The target was a Lon domain protein of the peptidase S16 family from Alphaproteobacteria, represented by a sequence that may be just one of its domains. The binder was a nanobody of 123 residues.

Target sequence: MLPYFQDMSHPIDPPEDLPLFPLQGVILLPGEILPLNVFEPRYLNMLDDVRRGSGHLGIIQSRSGTDLQQPVLAGTGSVGRLKQWQETGDGRYLISLVGISRFRLVREVERQTPYRVATVDYSLYRDDRLPRAAIEGDHDRLLQLLQAWFKAEDLTADWDSVRATPLATLVDQLSMSAPFPSDDRQALLEARGPAQRLTLILALLAERIAGEAGGAMH

Starting nanobody: QVKLEESGGGSVQAGGSLRLSCAASGHDFLAYSMGWFRQVPGKEREGVARINIFLRITWYADSVRDRFTISQDNAKNTVYLQMNSLKLEDTAIYYCTLGPQSFTYIIEKDLVWGQGTQVTVSS

Structure prediction before any mutation:
């Protein structure tokens, strides 16, 4: 199932003022799904407001070493559209966001809300709302590096299924889910598209494997 | 409501096999991981196996590697734990869990938990 492609073919304009969900180490790429477990009261309040309003919220990284109550935010985030929300039975919600577009953070705006709100600019990312283009690249090299890294991490995979995944989708899934440092994940978000993300992922994986070959495996 | 329904637990002699099932409902789980924890009474829960639903990336605890296999049926939103060569120390309550897609350890507070199913291995 292509979880968002049909919605991107019939675009709904995301709002210019977004409630923000700051999350260190988390990015959302266009056309991808981000599951979140929401339990903090301010973000439960935000979820209620989003459900009753635009259906959109911003995912943006917070910077390390800043005030956890008011962390400094990255300059680029993504707007997600609330796709699903279900109570888990213990006062928490499991939600899914579909990535609509990246944005540049313009400024934060004051609201009478327990969560932050910002004005954002989508203009650098017009192509994010188009169907994801297939890319060409060194698919075999990526699979080779993944297999080597998985062996070192005691991970396994259905490699036929991984190989069958479209390269751009695989690249974006890895960008969101693989345990890259927060700064590297931000660079993956800020890359122009999946082809440039592939180049960066190949470099990141090769460096990770070379470092593990010289030291202890993790 | 998100629901996880475990089945397939029971009693078996050492060296035998069991297959656990966990059906997930109430949500679209493609971008999630599912897996199994177990708990021996009086001990802390431990992770057993995990699978990322979309990428089919799997992880196993060292104690069960090569004996247990996690697999999935996407059409039924169901994961299975095939447990072979069972040992006395595999006796525990096995919990199905659902969480975010991750390649590594998942913090227990981030998981949705099933009710658990008893597995008893006897000599």
């Amino acid at each position: 199932m292509l979880p968002y492609f049909q919605d991107m073919s019939h675009p709904i304009d995301p709002p210019e003022d977004l409630p923000l969900f700051p999350l260190q180490g988390v990015i959302l790429l266009p056309g991808e799904i981000l599951p979140l477990n929401v339990f903090e009261p301010r973000y439960l309040n935000m979820l209620d407001d989003v459900r009753r309003g635009s259906g959109h919220l911003g995912i943006i990284q917070s910077r390390s070493g800043t005030d956890l109550q008011q962390p400094v935010l990255a300059g680029t985030g993504s707007v997600g559209r609330l796709k699903q929300w279900q109570e888990t039975g213990d006062g928490r919600y499991l939600i899914s966001l579909v990535g609509i577009s990246r944005f540049r953070l313009v400024r934060e705006v004051e609201r009478q809300t327990p969560y932050r709100v910002a004005t954002v600019d989508y203009s650098l990312y017009r192509d994010d709302r188009l169907p994801r283009a297939a890319i060409e690249g060194d698919h075999d090299r990526l699979l080779q590096l993944l297999q080597a890294w998985f062996k070192a991490e005691d991970l396994t995979a259905d490699w036929d299924s991984v190989r069958a995944t479209p390269l751009a989708t695989l690249v974006d899934q890895l960008s969101m889910s693989a345990p890259f440092p927060s700064d590297d994940r931000q660079a993956l978000l800020e890359a122009r598209g999946p082809a440039q993300r592939l180049t960066l992922i190949l470099a990141l994986l090769a460096e990770r494997i070379a470092g593990e070959a010289g030291g202890a495996m993790h | 409501q998100v629901k996880l329904e475990e089945s397939g637990g029971g009693s078996v002699q050492a060296g035998g096999s069991l297959r656990l099932s966990c059906a997930a409902s109430g949500h679209d789980f493609l971008a999630y991981s599912m897996g199994w924890f177990r708990q021996v009474p009086g001990k802390e829960r431990e992770g057993v196996a995990r699978i990322n639903i979309f990428l089919r990336i799997t992880w196993y605890a060292d104690s069960v590697r090569d004996r247990f296999t996690i697999s999935q049926d996407n059409a039924k939103n169901t994961v299975y734990l095939q447990m072979n060569s069972l040992k006395l120390e595999d006796t525990a309550i096995y919990y199905c869990t659902l969480g975010p897609q991750s390649f590594t350890y998942i913090i227990e507070k981030d998981l949705v938990w099933g009710q658990g199913t008893q597995v008893t291995v006897s000599s």

The site had two main parts. The nanobody's CDR1 and the end of CDR3 met target strands bearing Pro35, Asn37, Gln84 and Leu94, while CDR2 and the middle of CDR3 met helices and loops around the target's Phe150, Thr156 and Ser177. Numbering is sequential along each chain and follows no antibody scheme.

All structures and binding effects described here came from computational prediction, not laboratory measurement. Each variant carried substitutions in the nanobody and was compared with the incumbent, the best design up to that point.

## Variant 1: positions 55, 56 and 57

Changing leucine 55 to valine, arginine 56 to isoleucine and isoleucine 57 to glycine left predicted affinity far below that of the starting design. These CDR2 residues had touched the target's Gln173, Asp158 and Phe150 respectively, with Arg56 forming a salt bridge. The variant could not be placed reliably on the target. Removing a charge and trimming hydrophobic side chains together may have left the loop too little to hold with.

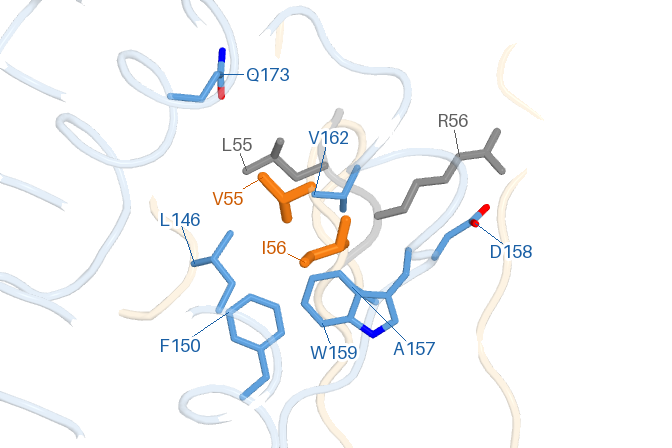
Arginine 56 to isoleucine and leucine 55 to valine are laid onto the earlier pose near target Asp158 and Gln173, with old side chains gray, new ones orange and target residues blue. Here and below, any dashes link polar atoms that lie close in one sampled model; only those that persist from model to model count as bonds in the text.

## Variant 2: positions 54 and 111

With phenylalanine 54 changed to leucine and leucine 111 to asparagine, the modelled complex seemed more loosely bound. In CDR2, Phe54 had rested against the target's Thr169 and Gln173, whereas the smaller leucine reached only Gln173. In CDR3, asparagine merely grazed the target's Asn37 and Arg92, as leucine had, so nothing evidently offset the loss.

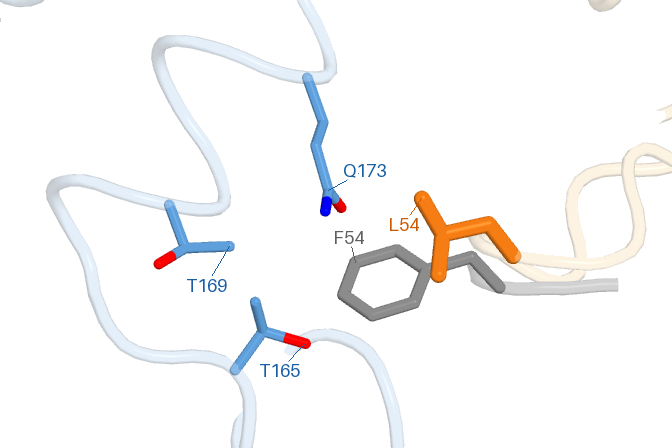
Phenylalanine 54 to leucine is shown beside target Thr165, Thr169 and Gln173.

## Variant 3: positions 28 and 54

Once aspartate 28 was changed to asparagine and phenylalanine 54 to leucine, the predicted interaction was undermined. Leu54 again missed the target's Thr169. In CDR1, Asn28 lost the backbone hydrogen bond to the target's Gln84, and the binder's His27, Tyr32 and Gln101 also lost hydrogen bonds. The shared leucine was a suspect, but it was never tested alone.

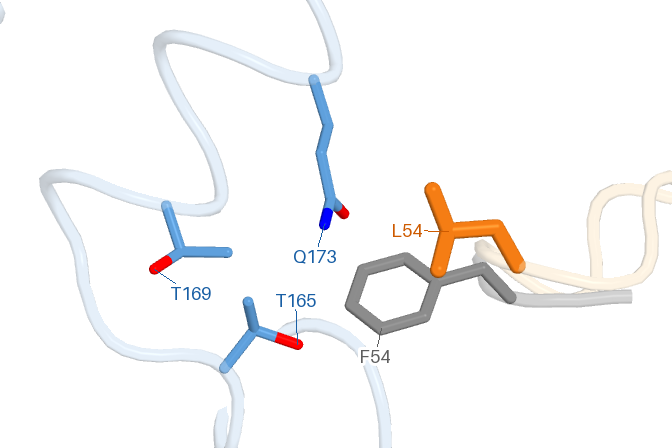
Phenylalanine 54 to leucine is drawn with target Thr165, Thr169 and Gln173.

## Variant 4: positions 32, 54 and 111

Next came tyrosine 32 to valine, phenylalanine 54 to arginine and leucine 111 to tyrosine. Predicted binding was enhanced, and all three entered the new incumbent.

Val32 in CDR1 gave up tyrosine's hydrogen bonds to the target's Ile95 and Ser96 and its packing against Leu94, keeping only slight contact with Pro35. Tyr111, however, now lay against the target's Pro35, Asn37 and Leu94, suggesting that a ring from CDR3 could cover hydrophobic surface vacated by CDR1. Arg54 kept contact with the target's Gln173, and the binder's Asp28 and Arg65 gained salt bridges to the target's Lys83 and Asp154. The credit could not be divided among the substitutions.

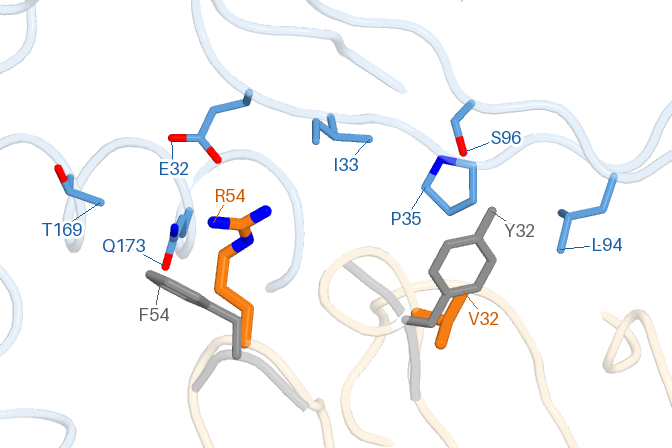
Phenylalanine 54 to arginine and tyrosine 32 to valine are shown with target Glu32, Pro35, Leu94, Ser96 and Gln173.

## Variant 5: positions 56 and 101

The pairing of arginine 56 to asparagine with glutamine 101 to tyrosine was predicted to be far looser than the incumbent. Asn56 kept its backbone pairing with the target's Asp158 and even added a hydrogen bond. Tyr101 in CDR3 lay against the target's Pro35 and Ser177 but lost glutamine's hydrogen bond to the Ile33 backbone. The binder's Arg65 also lost its salt bridge. These polar losses may have mattered, though they hardly explained so large a drop.

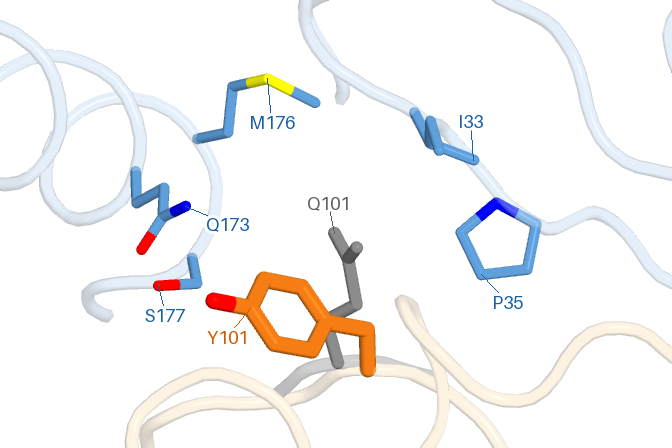
Glutamine 101 to tyrosine is shown among target Ile33, Pro35 and Ser177.

## Variant 6: positions 107 and 111

Grafting isoleucine 107 to aspartate and tyrosine 111 to leucine onto the incumbent loosened its predicted grip. CDR3 position 107 made no lasting target contact in either form. Restoring Leu111 removed the ring's contact with the target's Pro35 and Leu94 and left Asn37 only brushed, making this reversion the likelier cause.

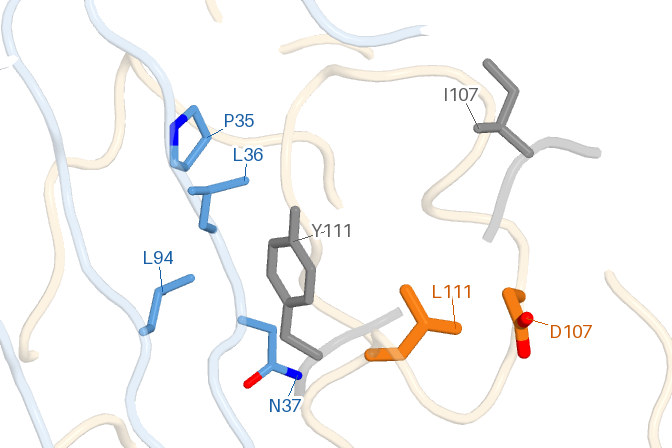
Tyrosine 111 to leucine and isoleucine 107 to aspartate are shown with target Pro35, Asn37 and Leu94.

## Variant 7: positions 30 and 57

Changing leucine 30 to serine and isoleucine 57 to valine improved predicted affinity, and both were carried forward. In CDR1, Leu30 had made no stable target contact, and serine only skimmed the target's Ile33. Val57 kept isoleucine's contact with the target's Phe150 and added Leu155, so the shorter branched side chain may have fitted this hydrophobic patch better. The binder's His27 and Tyr111 also gained packing, while its Gln101 lost contacts.

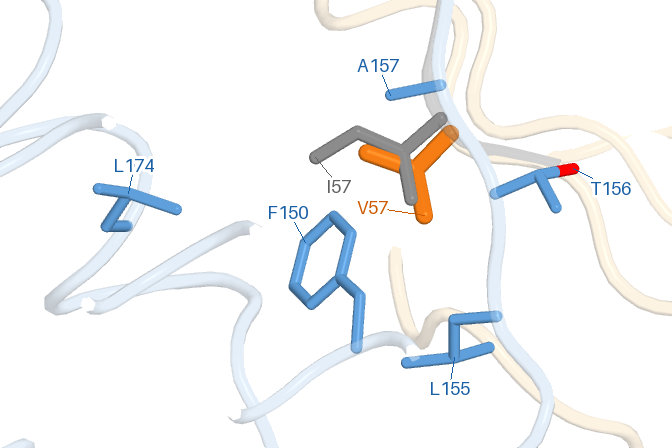
Isoleucine 57 to valine is shown near target Phe150, Leu155 and Leu174.

## Variant 8: positions 28 and 31

With aspartate 28 changed to threonine and alanine 31 to leucine, the modelled complex seemed much more loosely bound. Thr28 touched the target's Leu94 but forfeited the salt bridge to Lys83 and the backbone hydrogen bond to Gln84. Leu31 reached the target's Pro35 as well as Ile33, while the binder's His27 lost its hold on the target's Ile95 and Ser96. Extra hydrophobic contact apparently could not replace CDR1's polar anchors.

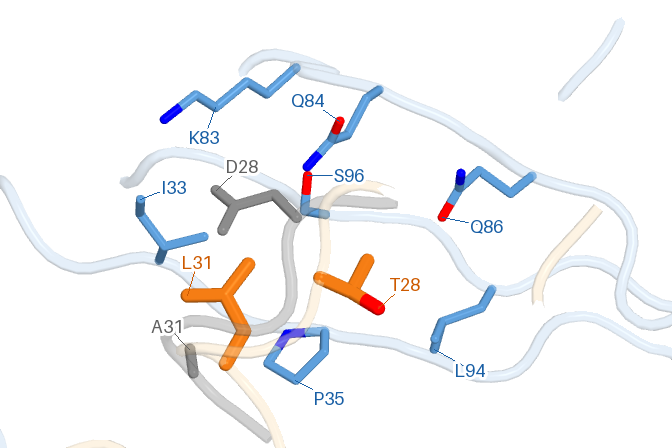
Aspartate 28 to threonine and alanine 31 to leucine are shown with target Ile33, Pro35, Lys83, Gln84 and Leu94.

## Variant 9: positions 100 and 107

Once proline 100 was changed to arginine and isoleucine 107 to aspartate, the predicted interaction was strengthened, and this variant became the incumbent. Proline had made no persistent target contact, but Arg100 stretched from CDR3 across the target's Val26, Leu34 and Pro35. Arginine's long aliphatic stem can serve as a hydrophobic surface, which probably helped here. Asp107 again stayed clear of the target, making Arg100 the likelier contributor. Elsewhere, the binder's Gln101 regained its hydrogen bond to the target's Ile33, and its Leu55 shifted from the target's Gln173 to Leu170.

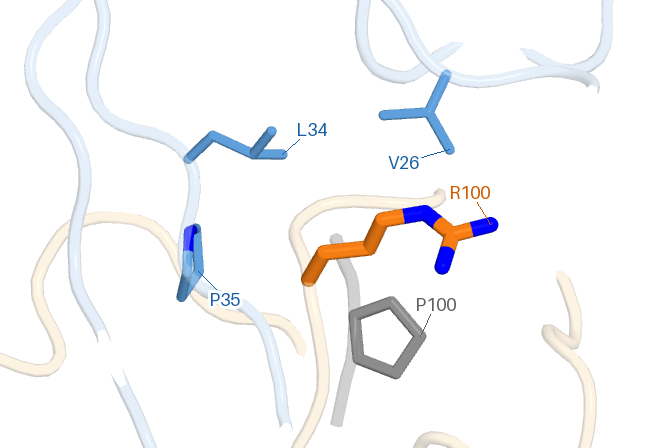
Proline 100 to arginine is shown with target Val26, Leu34 and Pro35.

## Variant 10: positions 98, 110 and 111

Here leucine 98 to tyrosine, aspartate 110 to glutamate and tyrosine 111 to asparagine were examined. Predicted binding was greatly diminished. Tyr98, like leucine, touched the target's Leu94. The backbone hydrogen bond to the target's Asn37, by now Tyr111's main contact, passed to Glu110, leaving Asn111 barely engaged. The binder's Arg100 lost the target's Leu34 and Pro35, hinting that CDR3 had settled less favorably.

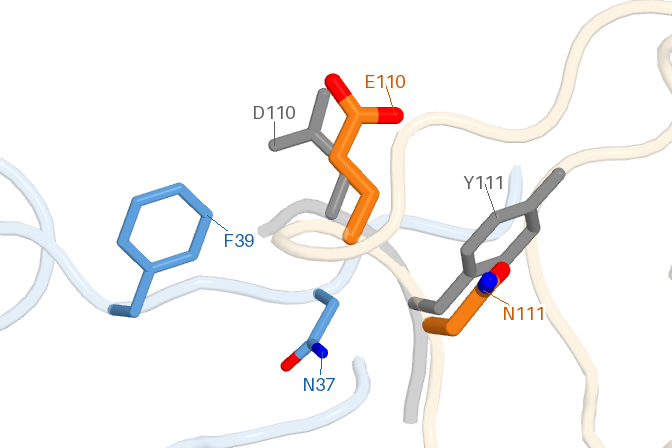
Aspartate 110 to glutamate and tyrosine 111 to asparagine are shown near target Asn37 and Phe39.

## Variant 11: positions 58 and 110

The combination of threonine 58 to valine and aspartate 110 to asparagine was predicted to be about as tight as the incumbent, which stayed in place. Val58 in CDR2 lost a hydrogen bond to the target's Thr156 but kept the pairing between their backbones, suggesting that the hydroxyl was dispensable. Position 110 only grazed the target's Asn37 and Phe39, charged or not.

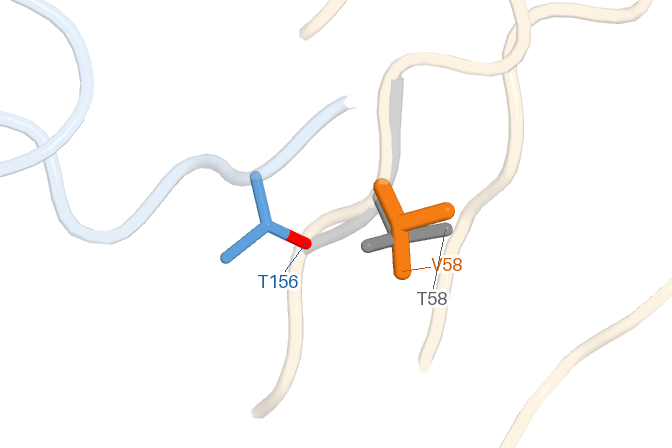
Threonine 58 to valine is shown beside target Thr156.

## Variant 12: positions 27 and 101

Introducing histidine 27 to alanine and glutamine 101 to leucine loosened the predicted grip. His27 had nestled among the target's Gln84, Gln86, Leu94 and Ile95 and hydrogen-bonded to Ser96, a role alanine was too small to fill. Leu101 lost glutamine's hydrogen bonds to the target's Ile33 and Ser177. Either loss could have accounted for the decline.

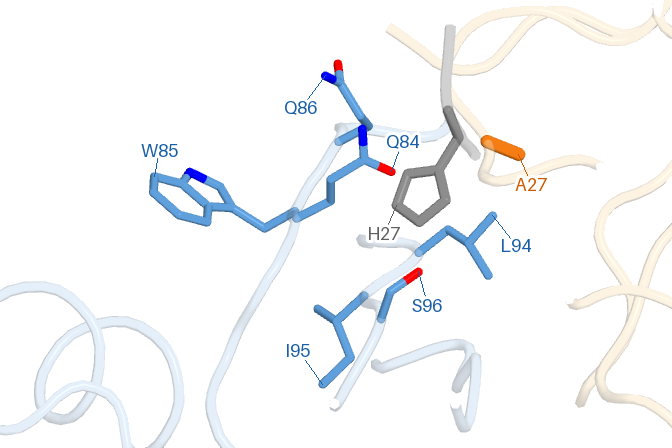
Histidine 27 to alanine is shown among target Gln84, Gln86, Leu94, Ile95 and Ser96.

## Variant 13: positions 56 and 58

Changing arginine 56 to histidine and threonine 58 to glutamine left predicted affinity about level, and neither was adopted. In this incumbent Arg56 simply leaned on the target's Asp158, whereas His56 paired with that residue's backbone and touched Ser161. Gln58 preserved threonine's hydrogen bonding to the target's Thr156. Reliance on backbone pairing may explain why this stretch accepted such different side chains.

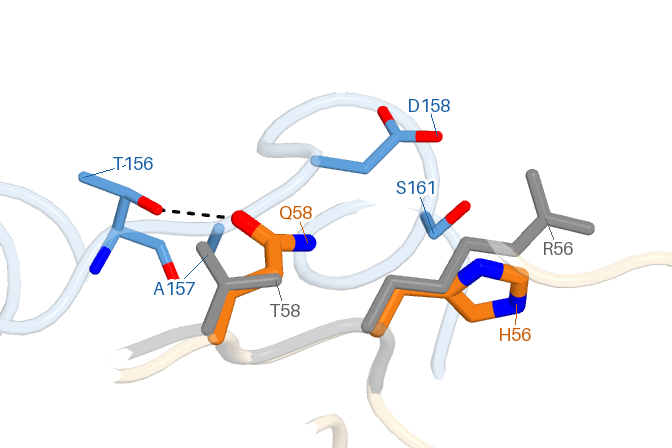
Arginine 56 to histidine and threonine 58 to glutamine are shown with target Thr156, Asp158 and Ser161.

## Variant 14: positions 57, 58 and 109

With valine 57 changed to leucine, threonine 58 to glutamine and lysine 109 to methionine, the modelled complex seemed more loosely bound. Gln58 again held the target's Thr156, so suspicion fell on the other substitutions. Leu57 touched the target's Phe150 but, like isoleucine earlier, missed Leu155. Met109 in CDR3 lost lysine's contact with the target's Phe39.

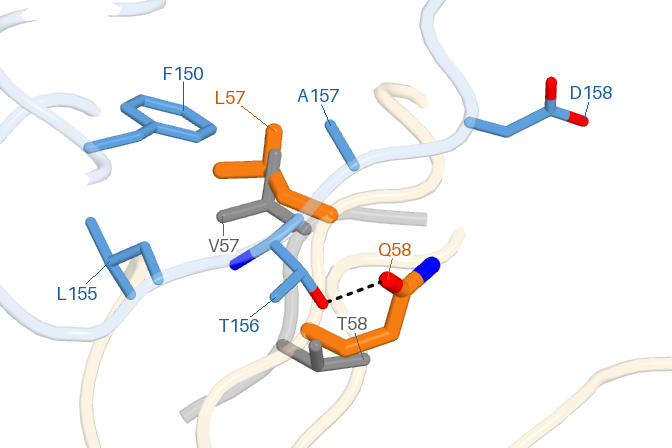
Threonine 58 to glutamine and valine 57 to leucine are shown near target Phe150, Leu155 and Thr156.

## Variant 15: positions 111 and 112

Once tyrosine 111 was changed to arginine and valine 112 to glutamate, the predicted interaction was severely undermined. Glu112, at the end of CDR3, kept contact with the target's Thr88 and added a hydrogen bond to Asn37 and a salt bridge to Arg92. Arg111 lost the backbone hydrogen bond to the target's Asn37 and brought positive charge near Arg92. The new polar contacts may not have repaid the loss of the ring or the cost of stripping water from charged groups.

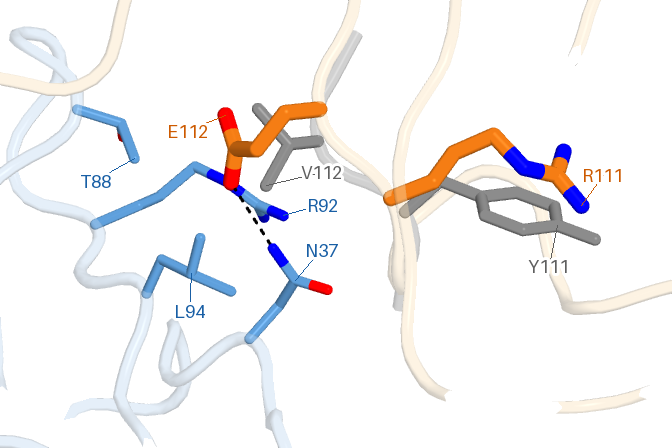
Valine 112 to glutamate and tyrosine 111 to arginine are shown with target Asn37, Thr88, Arg92 and Leu94.

## Variant 16: positions 102 and 112

Here serine 102 to isoleucine and valine 112 to glutamine were examined. Predicted binding fell sharply. Ile102 in CDR3 lost serine's faint contact with the target's Ser177, and Gln112 still touched the target's Thr88. These small changes did not explain the outcome, although the binder's Arg100 withdrew from the target's Val26 and Leu34, perhaps reflecting an altered loop shape.

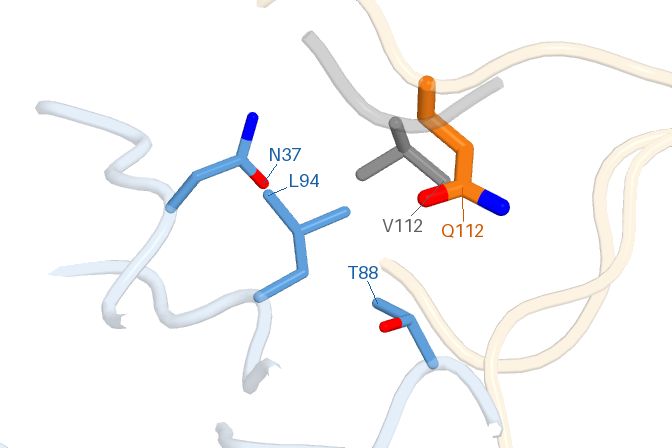
Valine 112 to glutamine is shown near target Asn37, Thr88 and Leu94.

## Variant 17: positions 30, 54 and 100

The set of serine 30 to leucine, arginine 54 to tryptophan and arginine 100 to tyrosine was predicted to be far looser than the incumbent. No dependable binding pose emerged. In the incumbent, Ser30 had skimmed the target's Ile33, Arg54 had formed a salt bridge with its Glu32, and Arg100 had covered its Val26, Leu34 and Pro35. Rigid rings may have been poor replacements for flexible, charged side chains, but no new contacts were available to check this.

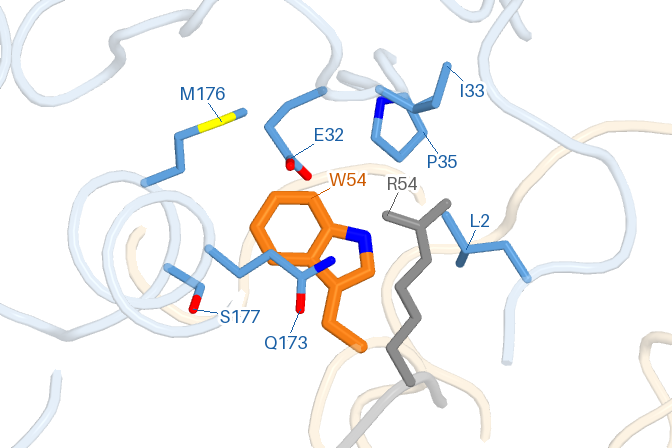
Arginine 54 to tryptophan is shown with target Glu32, Ile33, Pro35 and Gln173.

## The resulting design

Variant 9 was the best overall, with a confidently modelled interface and predicted binding far better than the start. It carried Ser30, Val32, Arg54, Val57, Arg100, Asp107 and Tyr111.

Final nanobody: QVKLEESGGGSVQAGGSLRLSCAASGHDFSAVSMGWFRQVPGKEREGVARINIRLRVTWYADSVRDRFTISQDNAKNTVYLQMNSLKLEDTAIYYCTLGRQSFTYIDEKDYVWGQGTQVTVSS

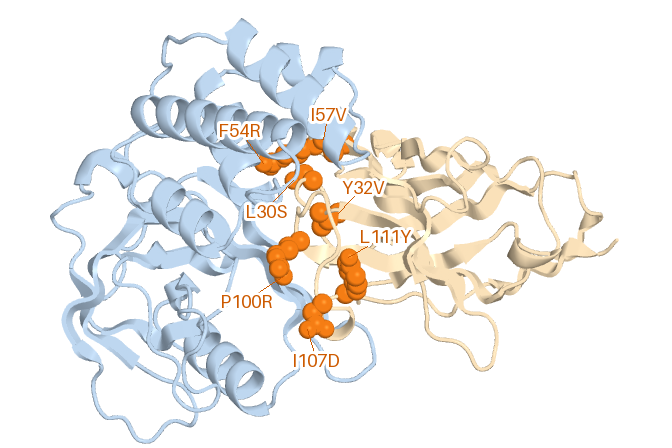
The whole final complex is shown with the target pale blue, the binder pale orange and side chains that differ from the start as orange spheres.

## What this target wanted

On the target's strands, the predictions favored a polar ring at binder position 27, where histidine both packed and hydrogen-bonded to the target's Ser96, and an aspartate at 28 opposite the target's Lys83. They favored arginine at 54 near the target's Glu32, arginine at 100 across the hydrophobic surface around the target's Pro35, and glutamine at 101 to reach the target's Ile33 backbone. Tyrosine at 111, beside the target's Asn37, was preferred, since every variant that replaced it fared worse.

In the other part of the site, the predictions favored a compact hydrophobic valine at 57 against the target's Phe150 and Leu155, and backbone pairing from 58 to the target's Thr156, where side-chain identity mattered less. The binder's Phe103 sat among the target's Phe150, Leu174 and Pro179 and looked like a central anchor, though it was never varied.

The predictions disfavored stripping down CDR2, trading the polar anchors at 27, 28 and 101 for less polar side chains, and replacing Val112 with a long polar residue. Because substitutions always came in groups, these preferences remained inferences about individual positions.